# Mutating an antibody Fv against a Flavobacteriaceae response regulator

The target is a Flavobacteriaceae response regulator with a CheY-like receiver domain and a winged-helix DNA-binding domain.

Target sequence, possibly a single domain: MNKILIVEDDHNLGIMIEEMLGFSGYNVMLSRKPLNTNEDIIKHDIKLVLLDKLIYGVDGTDVCAKIRKTAATSKTPVLMMSALSNARENCMKAGASDFISKPFDMADLIAKIEQLLPK

Starting Fv, with heavy (HC) and light (LC) chains each numbered sequentially: VH: QVQLVQSGAEVKKPGASVKVSCKASGYTDTFYVINWMRQAPGQGLEWMGWINIQLGTTKYADKFQGRVTFTLDTSISTAYMELSRLRSDDTAVYYCARGELDSSFAPRYWGQGTLVTVSS VL: DVVMTQSPLSLPVTLGQPASISCRSSQSLLKSNGITTLHWYLQKPGQSPQLLIYKVSNRASGVPDRFSGSGSGTDFTLKISRVEAEDVGVYYCMQILYGRYTFGQGTKLEIK

The predicted pose of the binder on its target:
Amino acid sequence: MNKILIVEDDHNLGIMIEEMLGFSGYNVMLSRKPLNTNEDIIKHDIKLVLLDKLIYGVDGTDVCAKIRKTAATSKTPVLMMSALSNARENCMKAGASDFISKPFDMADLIAKIEQLLPK
Amino acid sequence: QVQLVQSGAEVKKPGASVKVSCKASGYTDTFYVINWMRQAPGQGLEWMGWINIQLGTTKYADKFQGRVTFTLDTSISTAYMELSRLRSDDTAVYYCARGELDSSFAPRYWGQGTLVTVSS
Amino acid sequence: DVVMTQSPLSLPVTLGQPASISCRSSQSLLKSNGITTLHWYLQKPGQSPQLLIYKVSNRASGVPDRFSGSGSGTDFTLKISRVEAEDVGVYYCMQILYGRYTFGQGTKLEIK
């Protein structure tokens, strides 16, 4: 079963994403602790991180960069999301695997996740 | 208001197939699925699977995998369930039911049911 | 697969008296987002099932407040504070983990 870690401070958005992905057969963890992300990836064998660029004032690009710098997590797929109009370039530069703009259609989110997960 | 109207009762012989329709009315722009359930005479409810109307993806209960197919015709807002290689123990009332996010996909809207009788 | 077990399967009740139906799951229905995916249905004679309670304790629209749901983890209860004649039918608990639905066996409520 593929485990997906959602790092998001919007409680309602996190629940909505978990409901849709869980319904589709993914095991989903919600985290509101962006600084624990590397530890969570290792501890729970996370296969993809869905990461908001801004989480309680923490810049998600710093979280993504730390994932890339840590040998145990350096290849874990990271899909970053943001409402900011010019965030894609910064997210990709930080090492994100892909990016999705908010607001998004849930179909587009699922498609990007499936592209990033191993079959 | 959401309404689901199913096709009429059918009588089939063993080995045949049956295709039940479920026409939806009422607008929504939320993510939802159409479930198919059945209920043999005097028995409980049995889940057969669902189709996601927006994505066209399906999930089938293991018992029915390989015998059941769900399809959509979005131009007429209709979902279909086709069950093949019918046996007498497939005699049941077949329901379509719609589940949405607000109830965690628990079906809220049910069709009236379609009796399928399989006898020689 | 998640197995849902109801008790009792037959429930004769005197009008005006309370009724209680138990449902047990073979594994926890609590998801990591805090939602417990346990729901209750009533199927009145000759009718399609109708949603009574969703997510353990939330009454569906139009459901009287004499119906209440409770429980957590693997153990759940549907209560009717005062049974009325229109409450006759078969009650099902149902779960939805990972997009797979499982119903309990049903509890037939009858008036004595």
């Amino acid at each position: 079963m593929n485990k997906i870690l959602i790092v998001e401070d919007d409680h309602n958005l996190g629940i909505m994403i978990e409901e849709m992905l869980g319904f589709s057969g993914y095991n989903v963890m919600l985290s509101r602790k962006p600084l624990n992300t590397n530890e969570d990836i290792i501890k729970h064998d996370i296969k993809l991180v869905l990461l908001d660029k801004l989480i309680y004032g923490v810049d998600g690009t710093d979280v993504c960069a730390k994932i890339r710098k840590t040998a145990a997590t350096s290849k874990t797929p990271v899909l970053m999301m943001s409402a900011l109009s010019n965030a894609r370039e910064n997210c990709m530069k930080a090492g994100a695997s892909d990016f999705i703009s908010k607001p998004f259609d849930m179909a587009d989110l699922i498609a990007k996740i499936e592209q990033l997960l191993p079959k | 208001q959401v309404q689901l109207v199913q096709s009429g009762a059918e009588v089939k012989k063993p080995g045949a197939s049956v295709k039940v329709s479920c026409k939806a009315s009422g607008y929504t722009d939320t993510f939802y699925v159409i479930n198919w359930m059945r209920q043999a005479p005097g028995q409980g409810l049995e889940w057969m699977g669902w189709i996601n109307i927006q994505l066209g993806t399906t999930k089938y209960a293991d018992k029915f995998q390989g015998r059941v197919t769900f399809t959509l015709d979005t131009s007429i807002s209709t979902a279909y369930m086709e069950l093949s290689r019918l046996r007498s123990d497939d005699t049941a009332v077949y329901y379509c039911a719609r589940g949405e996010l607000d109830s965690s996909f628990a079906p809220r809207y049910w069709g009236q049911g379609t009796l399928v009788t399989v006898s020689s | 697969d998640v197995v849902m077990t109801q008790s009792p399967l037959s429930l004769p009740v005197t009008l005006g008296q309370p009724a209680s139906i138990s449902c047990r799951s073979s594994q926890s229905l609590l998801k990591s987002n805090g939602i417990t995916t346990l729901h209750w249905y009533l199927q009145k004679p000759g009718q399609s099932p109708q949603l009574l309670i969703y997510k353990v304790s939330n009454r569906a629209s139009g459901v009287p407040d004499r119906f209440s749901g409770s429980g957590s983890g693997t153990d759940f209860t549907l209560k009717i504070s005062r049974v009325e004649a229109e409450d006759v039918g078969v009650y099902y608990c149902m779960q939805i983990l990972y997009g797979r639905y499982t119903f309990g066996q049903g509890t037939k409520l009858e008036i004595k």

Every structure and binding outcome here comes from computation, not measurement.

## Variant 1: HC L55R and LC G99V

Does the Fv bind the target better with HC L55R and LC G99V?

Prediction: No, worse. The mutations add a positive charge to CDR-H2 and a branched side chain to CDR-L3. Neither this variant nor its parent, the starting design, is placed reliably on the target, so contacts cannot explain the decline.

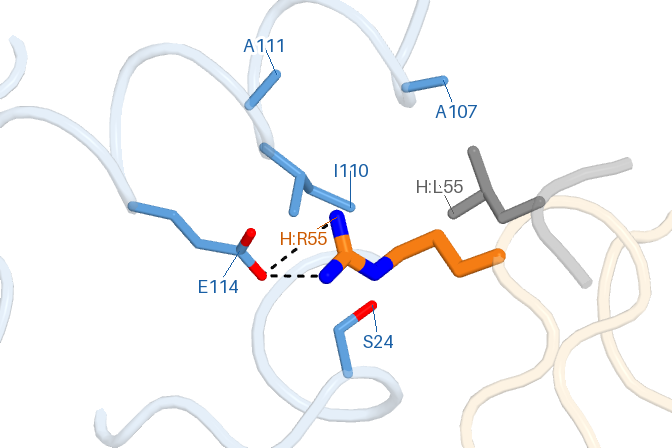
HC L55R near target Ser24, Ala107, Ile110 and Glu114, with the old side chain gray, the new one orange and target residues blue. Here and below, any dashes link polar atoms that lie close in one sampled model; only those that persist from model to model count as bonds in the text.

## Variant 2: HC F31E and LC N33S

Does pairing HC F31E with LC N33S improve binding, or is it a liability?

Prediction: It's a liability. An aromatic ring in CDR-H1 becomes an acid, and an amide in CDR-L1 becomes a small hydroxyl. The binding geometry stays uncertain, and this comparison alone cannot separate the two effects.

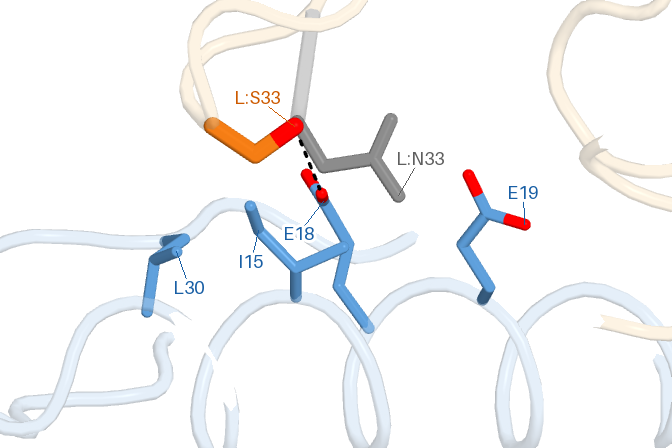
LC N33S with target Ile15, Glu18, Glu19 and Leu30.

## Variant 3: HC V33M and HC F105I

Are HC V33M and HC F105I together expected to enhance or reduce affinity?

Prediction: They are expected to reduce it. CDR-H1 gains a longer side chain and CDR-H3 loses a ring. With no dependable model of either complex, the cause remains open.

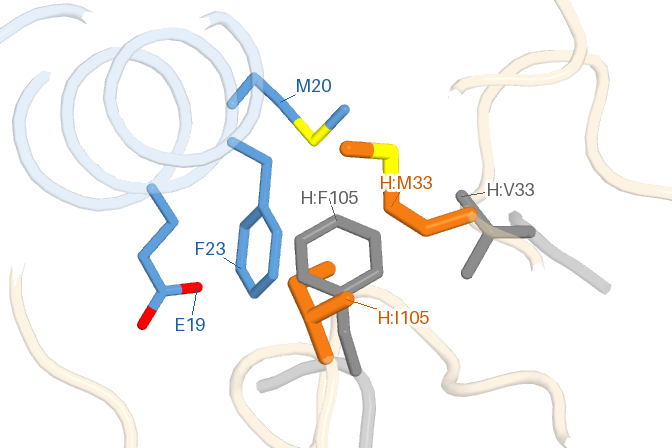
HC F105I and HC V33M with target Glu19, Met20 and Phe23.

## Variant 4: LC N33S

What's the verdict on LC N33S alone?

Prediction: Favourable, with better computed binding. The Fv now takes a credible position on the target, where LC Ser33 in CDR-L1 rests against and hydrogen-bonds to the helical target residue Glu18. A short hydroxyl plausibly fits beside this carboxylate more easily than asparagine's amide.

Variant 2 differs from this one only by HC F31E, which identifies that mutation as the cause of its decline. Variant 4 becomes the parent.

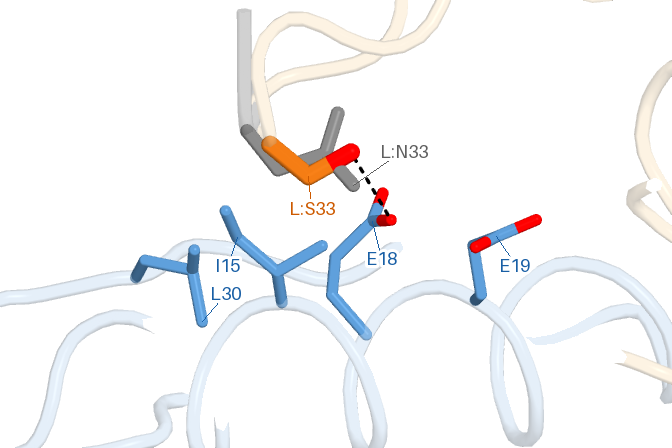
LC N33S beside target Ile15, Glu18, Glu19 and Leu30.

## Variant 5: HC W50F, HC F105W, LC K31Y and LC Y98H

Does the Fv bind better with HC W50F, HC F105W, LC K31Y and LC Y98H?

Prediction: No, far worse. In the parent, HC Trp50 and HC Phe105 press against target Phe23, and LC Lys31 forms a salt bridge with target Glu18. LC Tyr98 lies across target Met1, Gly25, Tyr26 and Asn27.

The variant no longer docks convincingly. Resizing the rings around target Phe23 and removing the lysine's charge are both plausible causes, but neither is tested alone.

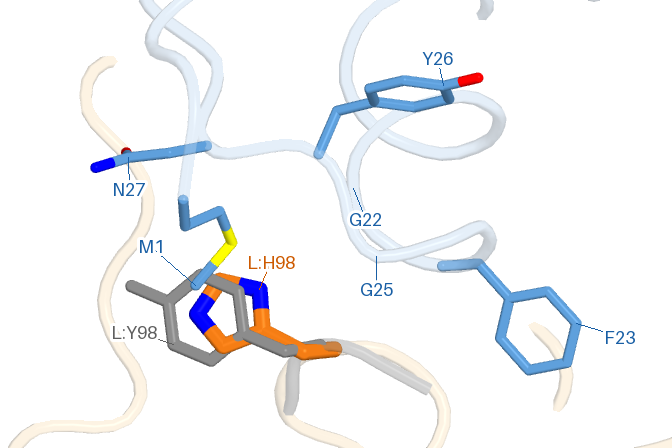
LC Y98H with target Met1, Gly25, Tyr26 and Asn27.

## Variant 6: HC F31Y, HC T57M, LC T37S and LC Y98L

Do HC F31Y, HC T57M, LC T37S and LC Y98L improve binding, or are they a liability?

Prediction: They improve modelled binding. HC Tyr31 keeps the old ring's contact with target Met20 and also reaches target Met106, hydrogen-bonding to its backbone. HC Met57 meets target Ser24, whereas the shorter threonine has no lasting partner. LC Leu98 retains target Met1 and Gly25 but gives up Tyr26 and Asn27. LC position 37 makes no consistent contact either way.

Elsewhere, HC Leu55 gains target Met20 and Met106, while HC Leu101 loses target Glu19. The added heavy-chain contacts may account for the gain, though no single mutation can claim it. All four carry forward.

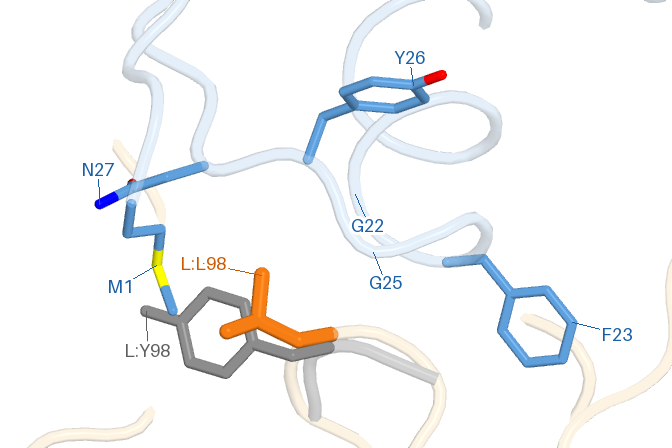
LC Y98L with target Met1, Gly25, Tyr26 and Asn27.

## Variant 7: HC L101M and LC I96M

Should HC L101M with LC I96M raise or lower affinity?

Prediction: The pair is expected to lower it. HC Met101 keeps leucine's contact with target Met20 and adds Met16. LC position 96 touches target Phe23 before and after. These contacts do not explain the loss, although holding two flexible methionines still may cost more than the extra packing returns.

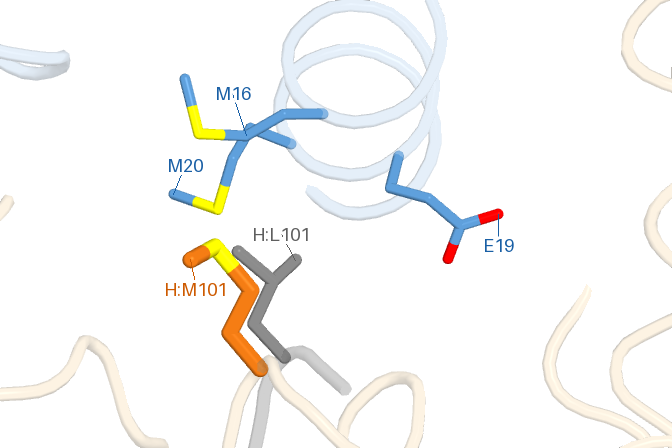
HC L101M with target Met16, Glu19 and Met20.

## Variant 8: HC V33A, HC N52L and LC I96V

What's the verdict on HC V33A, HC N52L and LC I96V?

Prediction: Favourable; computed binding improves. HC Ala33 and LC Val96 are smaller than their predecessors yet still touch target Phe23. HC Leu52 joins them, replacing an asparagine with no stable target contact. HC Leu55 loses its packing against target Met20 and Ile110.

Trimming two side chains while adding a nonpolar one may shape a better pocket for the target's ring. The three mutations enter the parent together.

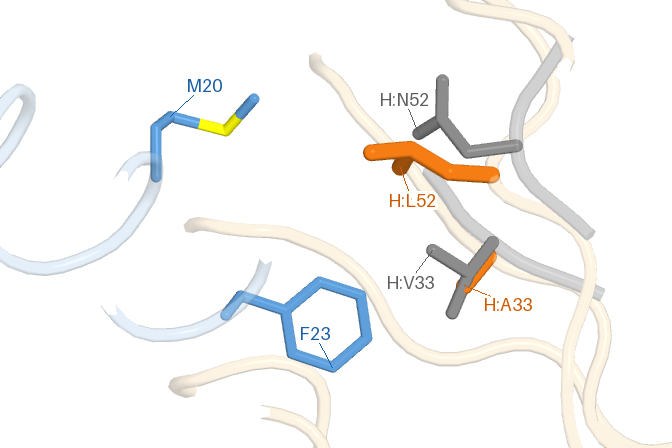
HC V33A and HC N52L with target Met20 and Phe23.

## Variant 9: HC S104D

Does the Fv bind better with HC S104D?

Prediction: No, much worse. In the parent, HC Ser104 of CDR-H3 hydrogen-bonds to target Glu19. Aspartate instead puts a negative charge beside that carboxylate. Exchanging a hydrogen bond for repulsion is the likely reason this single mutation costs so much.

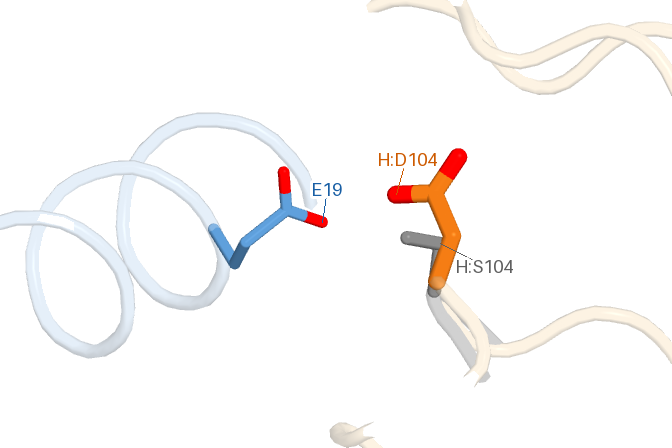
HC S104D with target Glu19.

## Variant 10: HC L52I, LC S33D, LC I35V and LC G99M

Do HC L52I, LC S33D, LC I35V and LC G99M help binding or hinder it?

Prediction: They are a severe liability. In the parent, HC Leu52 contacts target Phe23, LC Ser33 hydrogen-bonds to target Glu18, and LC Ile35 sits against target Ile15 and Glu19. LC Gly99 just grazes target Gly22 and Phe23.

The variant has no trustworthy placement. An acid facing target Glu18 could repeat the repulsion of variant 9, and methionine may not fit where glycine does, but the blame cannot be apportioned.

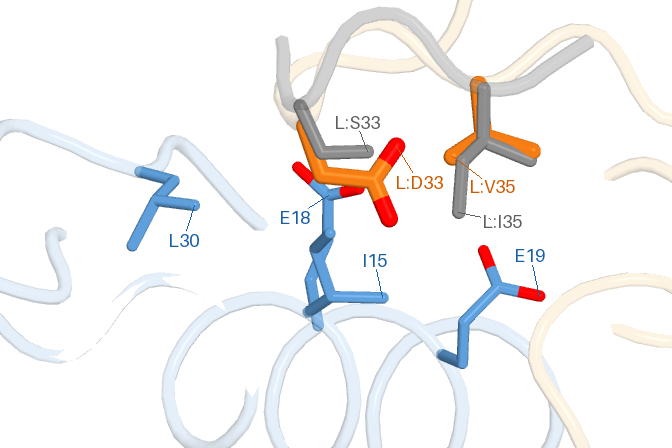
LC S33D and LC I35V, overlaid on the parent's pose, with target Ile15, Glu18, Glu19 and Leu30.

## Variant 11: LC L98Q

Is LC L98Q expected to be affinity-enhancing or affinity-reducing?

Prediction: It is expected to be reducing. LC Leu98 in CDR-L3 packs against target Met1, while glutamine only brushes that residue and the target's Gly22, Phe23, Gly25, Tyr26 and Asn27. Glancing contacts from a polar side chain apparently do not replace firm nonpolar packing.

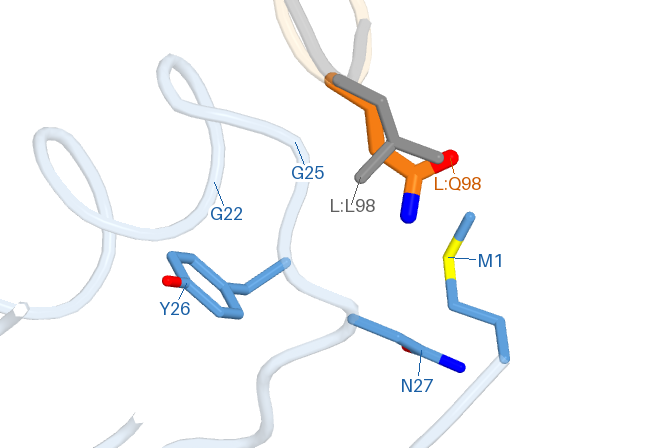
LC L98Q with target Met1, Gly22, Gly25, Tyr26 and Asn27.

## Variant 12: HC D29S and HC Y31F

What's the verdict on HC D29S with HC Y31F?

Prediction: Unfavourable, with weaker modelled binding. HC Phe31 still lies against target Met20 and Met106 but, lacking the hydroxyl, loses the hydrogen bond to the Met106 backbone. HC position 29 has no persistent target contact in either form. The missing bond is therefore the likelier cause, though an indirect effect of HC D29S remains possible.

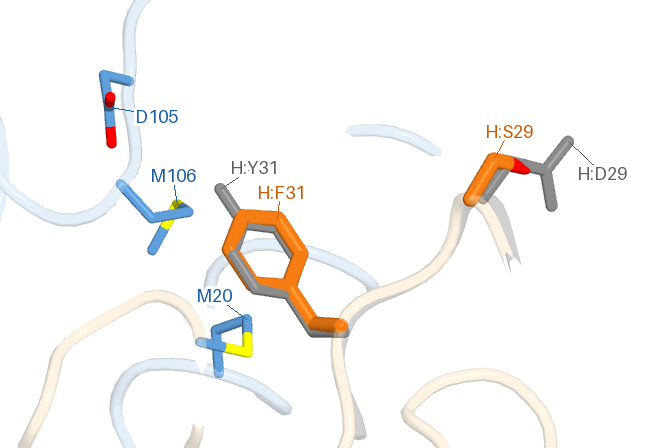
HC Y31F and HC D29S with target Met20, Asp105 and Met106.

## Variant 13: HC K59L, LC S32R and LC I35V

Does the Fv bind better with HC K59L, LC S32R and LC I35V?

Prediction: No, far worse. The parent's LC Ser32 nestles against target Met29 and hydrogen-bonds to target Glu18 and the backbone of target Leu30. LC Ile35 contacts target Ile15 and Glu19, while HC Lys59 merely skims target Phe23, Ser24 and Gly25.

The variant loses any reliable binding geometry. Arginine may be too bulky for the serine's niche, but LC I35V also appears in variant 10, and neither it nor HC K59L can be cleared.

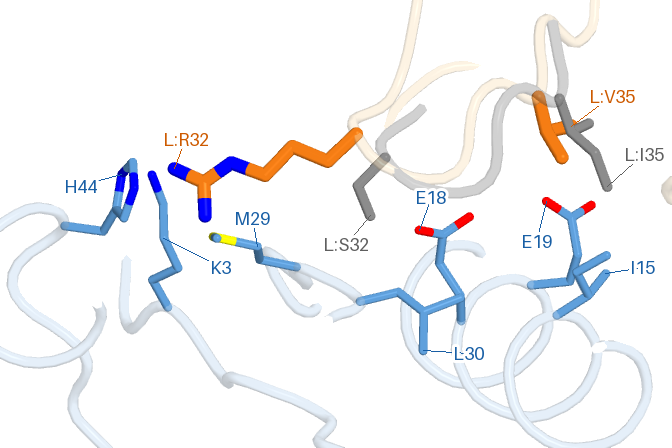
LC S32R and LC I35V, overlaid on the parent's pose, with target Ile15, Glu18, Glu19, Met29 and Leu30.

## Variant 14: HC I53V and LC L30V

Do HC I53V and LC L30V improve binding, or are they a liability?

Prediction: They improve computed binding. Neither position holds a target contact before or after. Elsewhere, HC Leu101 regains target Glu19, and LC Ser32 gains packing against target Leu30 while losing a hydrogen bond to target Glu18, although its backbone bond to that residue remains.

The smaller side chains may let CDR-H2 and CDR-L1 settle differently, but the contacts offer no direct explanation. This variant becomes the parent.

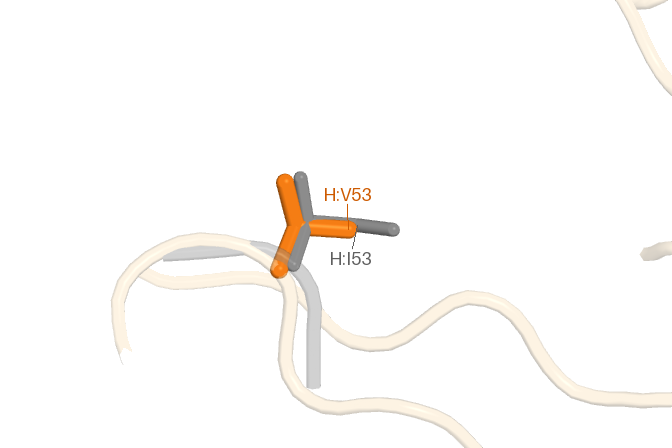
HC I53V, with no target residue near enough to show.

## Variant 15: HC R108Q

Is HC R108Q expected to enhance or reduce affinity?

Prediction: Neither; expected binding is about the same. Neither arginine nor glutamine at this CDR-H3 position engages the target steadily. HC Tyr31 loses a hydrogen bond to target Asp105, which suggests that this bond contributes little. The parent is kept.

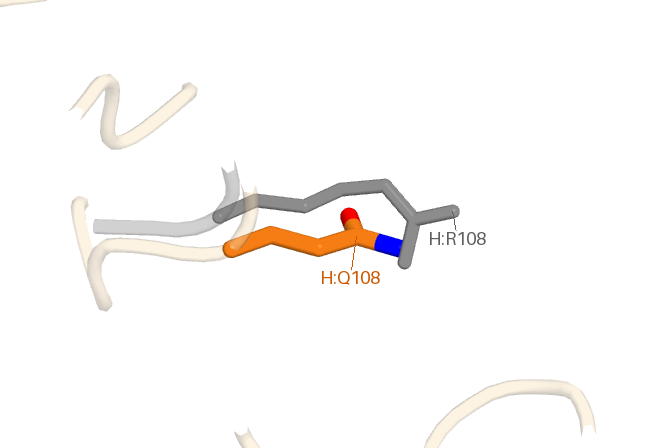
HC R108Q, with no target residue close enough to appear.

## The resulting design

Variant 14 is the best overall. It carries HC F31Y, V33A, N52L, I53V and T57M, together with LC L30V, N33S, T37S, I96V and Y98L. Its predicted binding is far better than the starting design's, although confidence in the modelled interface is only moderate.

Final sequence: VH: QVQLVQSGAEVKKPGASVKVSCKASGYTDTYYAINWMRQAPGQGLEWMGWILVQLGMTKYADKFQGRVTFTLDTSISTAYMELSRLRSDDTAVYYCARGELDSSFAPRYWGQGTLVTVSS VL: DVVMTQSPLSLPVTLGQPASISCRSSQSLVKSSGITSLHWYLQKPGQSPQLLIYKVSNRASGVPDRFSGSGSGTDFTLKISRVEAEDVGVYYCMQVLLGRYTFGQGTKLEIK

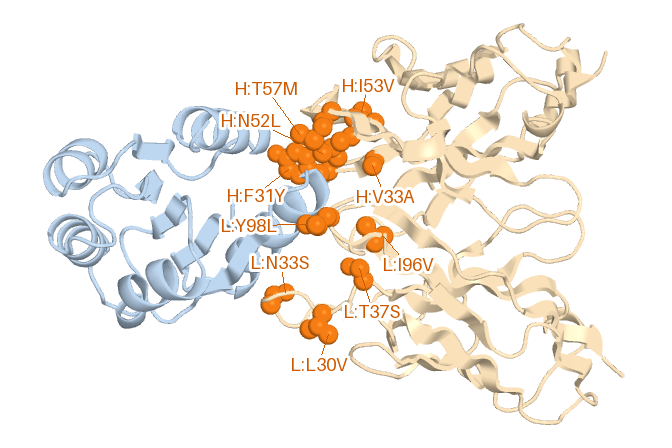
The final complex, with the target pale blue, the binder pale orange and side chains that differ from the start as orange spheres.

## What this target wants from a binder

The predictions favour a nonpolar pocket around target Phe23, built from aromatic HC Trp50, HC Phe105 and LC Tyr101 and aliphatic HC Ala33, HC Leu52 and LC Val96. Beside it, HC Leu101, HC Phe105 and HC Tyr31 cover target Met20, with the tyrosine also hydrogen-bonding to the backbone of target Met106. Nonpolar HC Leu55, HC Met57 and LC Leu98 meet target Ala107, Ser24 and Gly25, respectively.

At target Glu18 and Glu19, the models favour small hydrogen-bonding residues, namely LC Ser32, LC Ser33 and HC Ser104, supported by the positive charge of LC Lys31 and the packing of LC Ile35.

The predictions argue most clearly against an acid at HC 104 or HC 31 and against glutamine at LC 98. More tentatively, since these mutations come in groups, they disfavour an acid at LC 33, bulk at LC 32 or LC 99, methionines at HC 101 and LC 96, and resizing the aromatic rings around target Phe23.